# Mutating a nanobody against a transport-associated OB type 2 domain-containing protein

The target was a transport-associated OB type 2 domain-containing protein from unclassified Gemmatimonadota.

Target sequence: MTHEQEEAFDLGDRVAVLNDGRLEQVGAADELYERPASLFVATFVGRANVVRGGGATARALGAHDGEVLVVRPERLRFADAGLPGTVRERRYTGAAAFYQVETERGERLEVLAGPEAARVGDRVYLEPAGVLTFPEERA

Starting nanobody, numbered sequentially along the chain: QVQLVESGGGLVQAGGSLRLSCAASGITLKKLLVAWYRQDPGKQRALVARIFSNNLGQYDDSVKGRFTISRDNAKNTVHLQMNSLKPEDTAVYYCNAFDQMLGEDYWGQGTQVTVSS

This is the structural model for those sequences.
């Protein structure tokens, strides 16, 4: 049995994304990023926090039961209220940093924020500025 | 001690509007995740709309563009503006407040919305 790779093809101003030889989506790069047609496309085209519905983390971030939530690191914000967590890692990238925040359930979420937004060991709260949701699976 | 009280329900003709209100006492809604759920007879409650403390709104697909959730922190109240109502919007609507820190839910007793043809 062969496993086909996930693929993307540049078609000039458009990108085609395939999954196991099936066309998932065709569009401009920013369209695929902002409005992915499926969970596969959402996770293929860029960084994503993926959270299964049915738990406190998913609910706090806006997922319904039976859905998978995707939130981009730049759409997850440190806030004065929301999902509690602890900063475990910080990776400086210049004008910003990626933060790894661990929830009280042990889940890891990535946040893109200012380079001095938090320090490792800080207790923080997270709120989304935008999320994507998809069906958990096709039966 | 904690109490959520819904109001604004009633009977309305299709195409009409209602504004639901959820007033809280014994708890401050400002930092909580607040939502409206609906329940049809014999079914589980289903999310209609949700508002985060940063005022980001999230909506079930069936109500997008017709319903708007909003927060009035000065009055410790959350509203659901329901426009372009349809008979299928008929249900009991419940206010929910979720404390993300504690993982605790608070529920109102519900308000009936009935949309006639």
């Amino acid at each position: 049995m062969t496993h086909e790779q996930e693929e993307a093809f540049d078609l000039g101003d458009r990108v085609a994304v395939l999954n196991d030889g099936r066309l998932e989506q065709v569009g401009a790069a920013d369209e695929l990023y902002e409005r992915p047609a499926s969970l596969f496309v959402a996770t293929f085209v860029g960084r994503a926090n993926v959270v299964r519905g049915g738990g406190a983390t998913a609910r706090a971030l806006g997922a319904h039961d039976g859905e998978v939530l995707v939130v981009r690191p730049e759409r997850l914000r440190f806030a004065d209220a929301g999902l509690p967590g602890t900063v475990r890692e910080r990776r400086y990238t210049g004008a910003a940093a990626f933060y790894q925040v661990e929830t009280e359930r042990g889940e890891r979420l990535e946040v893109l924020a200012g380079p001095e937004a938090a320090r490792v060991g800080d207790r923080v709260y997270l709120e989304p500025a935008g999320v994507l949701t998809f069906p958990e699976e096709r039966a | 001690q904690v109490q959520l009280v819904e109001s604004g329900g009633g009977l309305v003709q299709a195409g009409g509007s209602l504004r639901l209100s959820c007033a809280a006492s014994g708890i401050t809604l400002k930092k909580l995740l607040v939502a409206w759920y609906r329940q049809d007879p014999g079914k589980q409650r289903a999310l209609v709309a949700r508002i985060f403390s940063n005022n980001l709104g999230q909506y079930d697909d069936s109500v997008k563009g017709r319903f708007t959730i909003s927060r009035d922190n000065a009055k410790n109240t959350v509203h659901l503006q329901m426009n372009s109502l349809k008979p299928e919007d008929t249900a009991v609507y419940y206010c929910n407040a979720f404390d993300q820190m504690l993982g605790e839910d608070y529920w109102g007793q519900g308000t009936q919305v009935t949309v006639s043809s």

All structures and binding effects here were computed, and none was measured.

## The surface around target Arg59 and Ala60

The first mutant combined Leu33 to Glu in CDR1 with Arg50 to Gln and Phe52 to Ile in CDR2. Due to these mutations, the predicted interaction was severely undermined. Leu33 had rested on target Ala60, Arg50 on target Gly62, and Phe52 on target Leu61 and Pro128. Removing Arg50 might have relieved repulsion from target Arg59, but the mutant could not be placed reliably, and no single mutation could be blamed. The starting design remained the baseline.

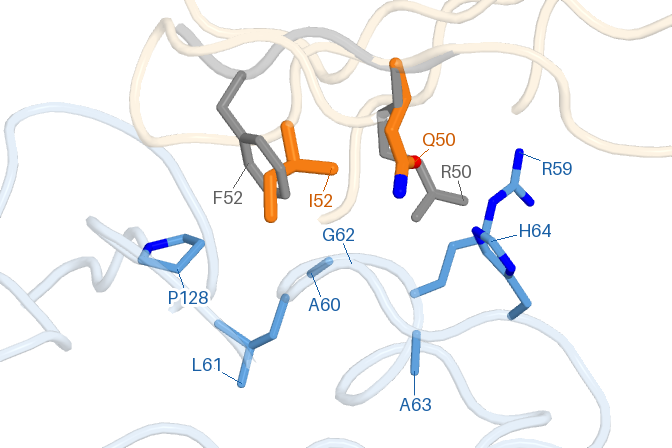
Phe52 to Ile and Arg50 to Gln, laid onto the starting pose, with old side chains gray, new ones orange and target residues, including Arg59, Gly62 and Pro128, blue. Here and below, any dashes link polar atoms that lie close in one sampled model; a bond that most other predictions lack is treated as absent in the text.

With Asp105 to Lys in place in CDR3, the binder was predicted to underperform the baseline badly. Asp105 had formed a salt bridge with target Arg59, and the mutant had no dependable binding pose. Reversing the charge probably turned an attraction into a repulsion.

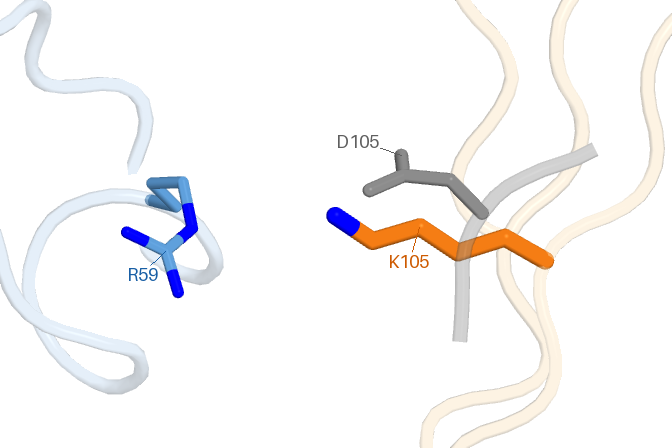
Asp105 to Lys beside target Arg59.

Modelling Phe52 to Trp, Phe98 to Tyr and Met101 to Ala against the target placed this mutant above the baseline. Trp52 kept the contacts with target Leu61 and Pro128, extended to Ala60, Gly62 and Glu127, and hydrogen-bonded to the Ala60 backbone. An indole offers both more surface than a phenyl ring and an NH donor.

Elsewhere the interface thinned. Tyr98 stayed against target Arg59 but left Ala60, as binder Leu33 largely did, and Ala101 only grazed target Pro84 and Tyr125, where methionine had packed. Trp52 was a plausible source of the gain, though it was never tested alone. All three mutations were carried forward.

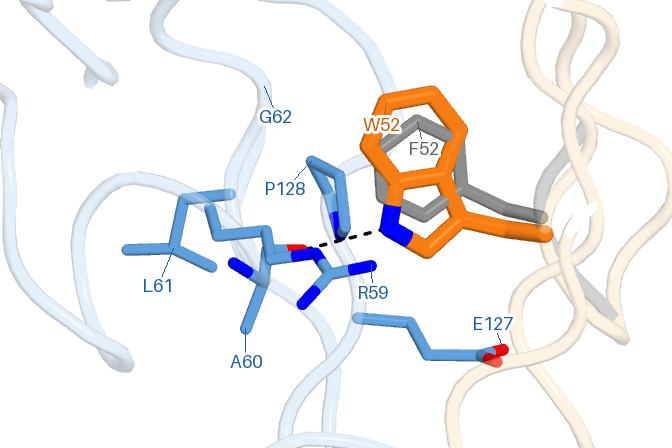
Phe52 to Trp among target Ala60, Leu61, Gly62, Glu127 and Pro128.

## CDR2 along target Glu127 to Val131, and the CDR3 contacts

When Leu56 to Phe was applied to CDR2, predicted binding went up. Leucine had covered target Pro128 and Ala129, whereas phenylalanine also reached Gly130 and Val131. A broad, flat ring probably suited this loop, where small side chains leave the backbone accessible. This mutant became the baseline.

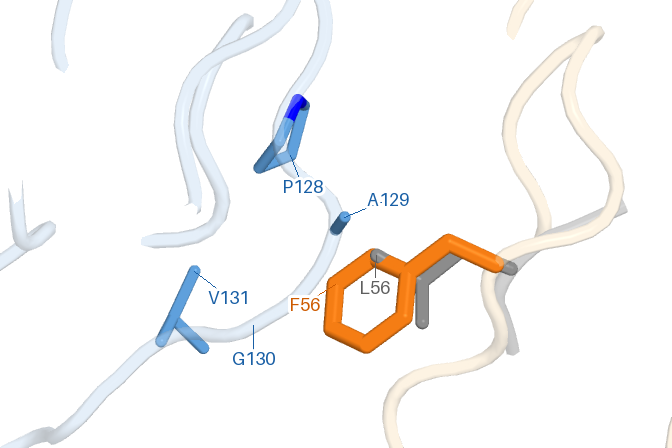
Leu56 to Phe along target Pro128, Ala129, Gly130 and Val131.

Due to Asn54 to Lys, Tyr98 to Phe and Asp105 to Tyr, the modelled interaction was greatly weakened, and no convincing complex emerged. Asn54 had hydrogen-bonded to target Glu127 and the Pro128 backbone, while Tyr98 and Asp105 both engaged target Arg59. Two polar attachment points changed at once, so their effects could not be separated.

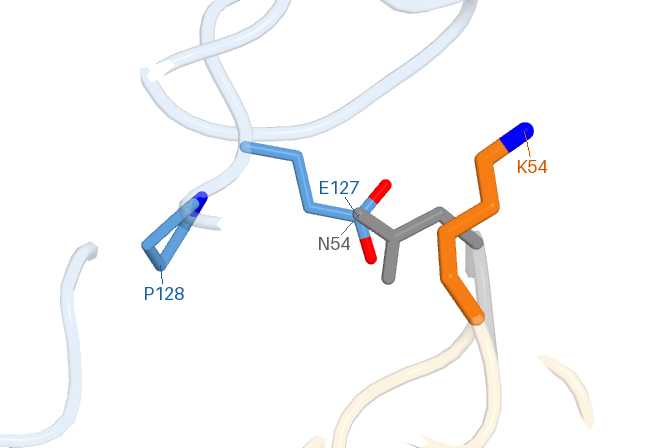
Asn54 to Lys near target Glu127 and Pro128.

With Phe56 to Tyr, Tyr98 to Leu and Asp105 to Leu in place, the binder fell far short of the baseline in the prediction. Its position was too uncertain to show whether Tyr56 still covered the target loop from Pro128 to Val131. Leu105 could not replace the salt bridge to target Arg59, a likely cost, and the ring lying against that arginine was gone too.

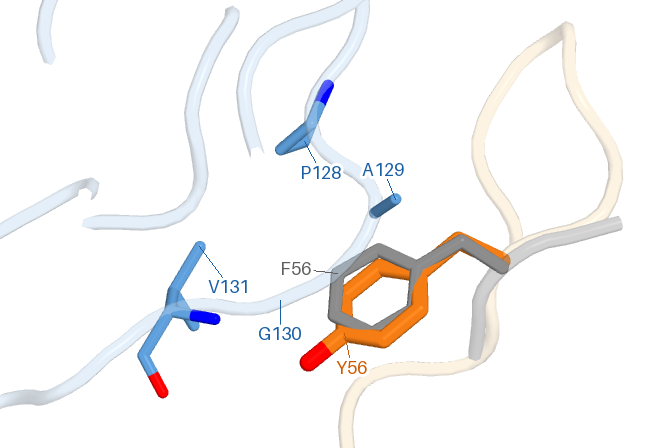
Phe56 to Tyr, overlaid on the baseline pose, with target Pro128 through Val131.

Evaluation of Gln100 to Ala in CDR3 put its predicted binding above the baseline. Glutamine had touched target Ala60 and Gly82, and alanine kept only Gly82. Meanwhile, binder Arg50 gained a hydrogen bond to the backbone of target Gly62. Trimming a flexible polar side chain that had no hydrogen bond to the target may have let the binder settle better. Ala100 was carried forward.

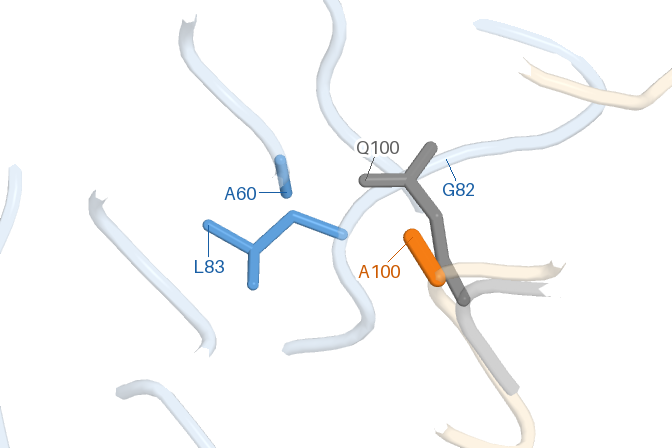
Gln100 to Ala near target Ala60, Gly82 and Leu83.

When Phe56 to Tyr, Tyr98 to Gly and Asp105 to Ser were applied, expected binding dropped steeply, leaving no trustworthy pose. Glycine removed the side chain resting on target Arg59, and serine removed the charge paired with it. Because Tyr56 again accompanied those losses, its own effect on the target loop stayed unknown.

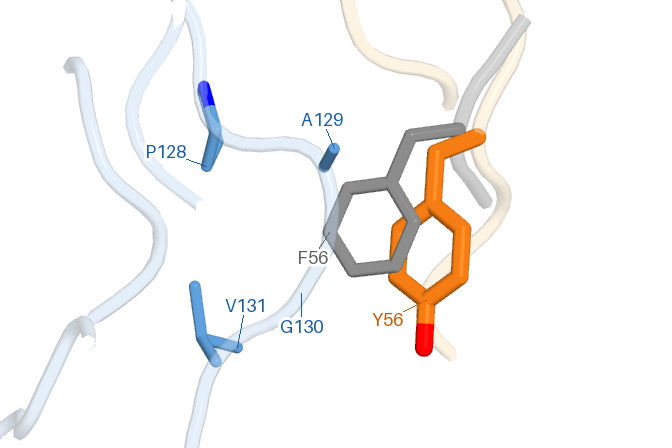
Phe56 to Tyr, superimposed on the baseline pose, beside target Pro128, Ala129, Gly130 and Val131.

## The target helix at Arg59 and the CDR2 turn

After Leu33 to Ile, Arg50 to Lys and Tyr98 to Trp, the predicted interaction was essentially undisturbed. Ile33 met target Ala60, which leucine had only brushed, and Trp98 spread from target Arg59 onto Ala56 and Ala60. Lys50 exchanged arginine's hydrogen bonds to target Gly62 and His64 for one to the Arg59 backbone. Added packing may have offset lost polar contacts. The baseline was kept.

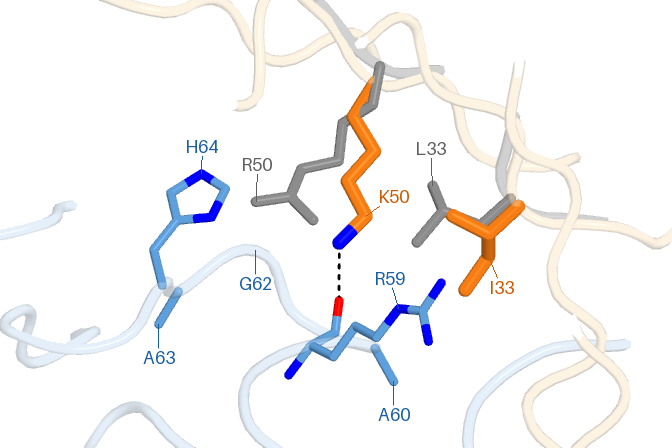
Arg50 to Lys and Leu33 to Ile facing target Arg59, Ala60, Gly62 and His64.

With Asn54 to Ile alone, the binder was predicted to do far worse than the baseline. Asn54 had made a backbone hydrogen bond with target Glu127 and another bond to the main chain of Pro128, whereas the mutant found no reliable placement. Isoleucine's side chain cannot hydrogen-bond, and its branching may also have distorted the CDR2 turn.

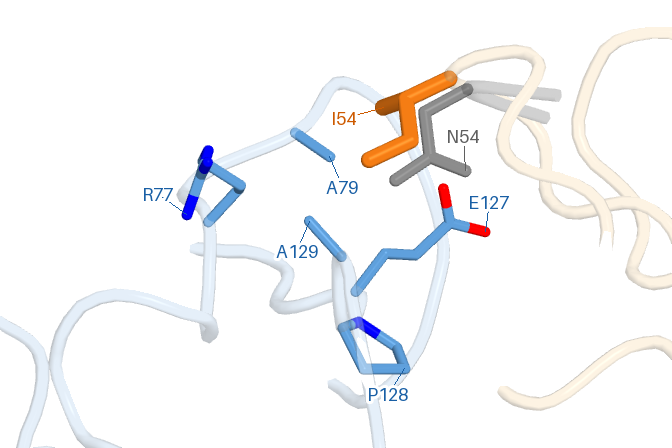
Asn54 to Ile near target Glu127, Pro128 and Ala129.

Modelling the reversion Tyr98 to Phe placed it below the baseline. Phenylalanine still lay against target Arg59 and even regained Ala60, so the contacts did not explain the loss. The comparison favored tyrosine, although its hydroxyl showed no hydrogen bond to the target, and it cautioned against crediting the earlier triple mutant's gain entirely to Trp52.

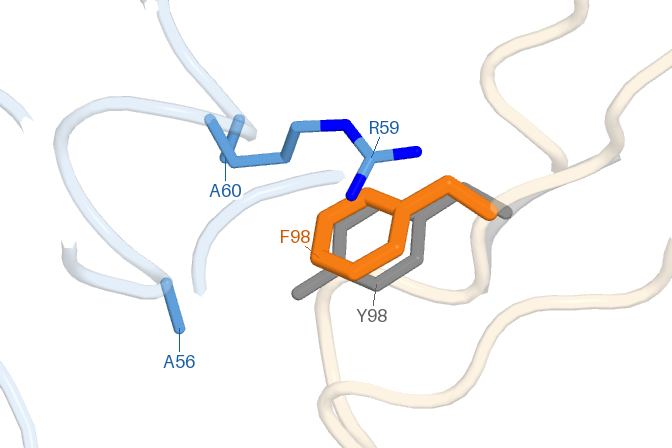
Tyr98 to Phe beside target Ala56, Arg59 and Ala60.

When Asn55 to Gly was applied to CDR2, computed binding stayed about flat. Neither residue made a lasting contact with the target, which fitted the contrast with the neighboring Asn54. The mutation was not retained.

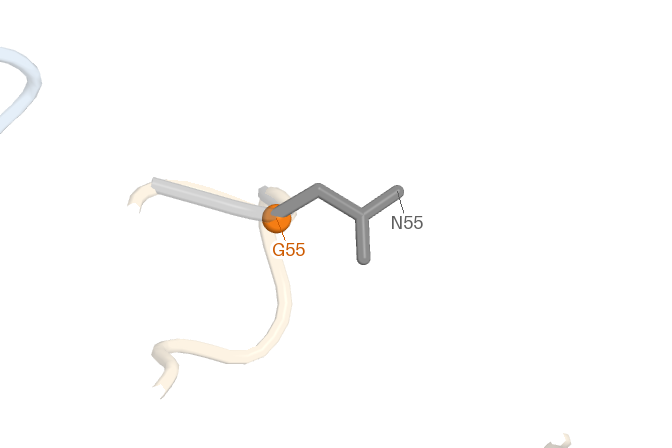
Asn55 to Gly, with no target residue near enough to be drawn.

## The target loops around Gly82, Gly62 and Ala129

Due to Tyr98 to Leu, Ala100 to Ser and Ala101 to Val, the predicted interaction was strongly undermined. Leu98 still touched target Arg59, Ser100 met Ala60 and hydrogen-bonded to the Gly82 backbone, and Val101 only skimmed target Tyr125.

The effects also reached CDR2. Trp52 lost its packing and hydrogen bond with target Ala60, bonding to the Leu61 backbone instead. Arg50 stopped packing against target Gly62 and gained a salt bridge to Glu67, while binder Gln58 reached target Val131. This suggested a shifted binder whose new contacts did not repay the old ones.

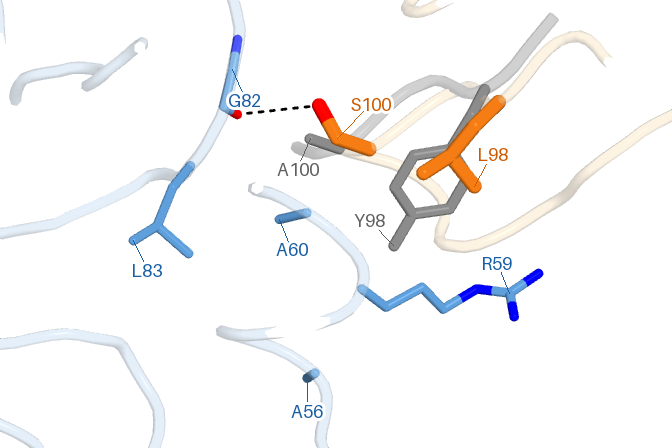
Ala100 to Ser and Tyr98 to Leu near target Ala56, Arg59, Ala60 and Gly82.

With Arg50 to Tyr in place, the modelled binder underperformed the baseline by a wide margin. Locally the swap looked harmless: tyrosine kept hydrogen bonds to target Gly62 and His64, added packing against His64, and removed a positive charge near target Arg59. However, Trp52 lost its packing against target Ala60, Phe56 left target Val131, and Gln58 lost its bond to the target Gly62 backbone. Accommodating the rigid ring may have displaced these neighbors.

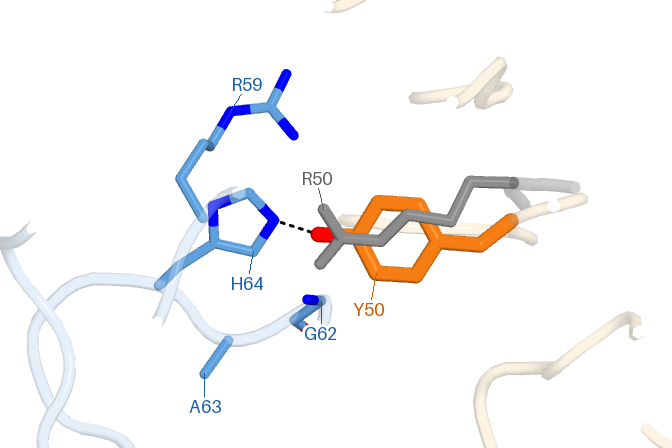
Arg50 to Tyr beside target Arg59, Gly62, Ala63 and His64.

Evaluation of Phe56 to Ile put its predicted binding far below the baseline. Of the target loop from Pro128 to Val131, isoleucine reached only Ala129. Binder Leu47 and Arg50 lost contacts with target His64, and Trp52 lost its bond to target Ala60. New contacts from binder Tyr37, Gln58 and Tyr98 evidently did not compensate. As with leucine, an aliphatic side chain seemed to fit this loop less well than a ring.

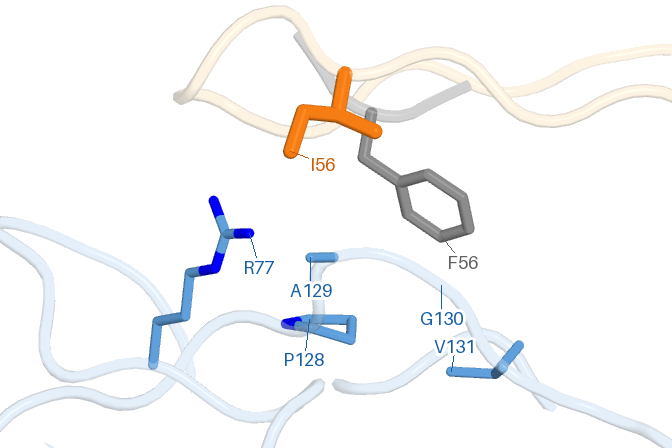
Phe56 to Ile along target Pro128 through Val131.

## The whole interface

The best design carried Phe52 to Trp, Leu56 to Phe, Phe98 to Tyr, Gln100 to Ala and Met101 to Ala. It was predicted to bind far better than the starting nanobody, with a confidently modelled interface.

Final sequence: QVQLVESGGGLVQAGGSLRLSCAASGITLKKLLVAWYRQDPGKQRALVARIWSNNFGQYDDSVKGRFTISRDNAKNTVHLQMNSLKPEDTAVYYCNAYDAALGEDYWGQGTQVTVSS

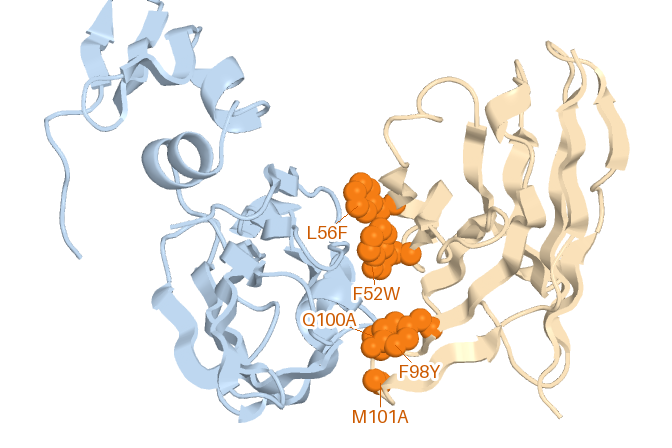
The final complex, with the target pale blue, the binder pale orange and side chains that differ from the start as orange spheres.

In CDR2, the predictions favored broad aromatics alongside hydrogen bonds to the target backbone. Trp52 bridged the target's helix end and Pro128, and Phe56 covered the loop beyond. Ser53 and Asn54 held target Glu127, with Asn54 also bonding to Pro128, while Arg50 and Gln58 held target Gly62. In CDR3, they favored Asp105, Asn96 and Tyr98 around target Arg59, and a small residue at position 100 against target Gly82.

The predictions argued against isoleucine at binder positions 54 or 56, tyrosine at 50, and giving up the acid at 105, since every mutant lacking it fared far worse. Extra contacts alone were a poor guide: mutants that gained some while loosening Trp52's hold on target Ala60 were all predicted to bind much less well.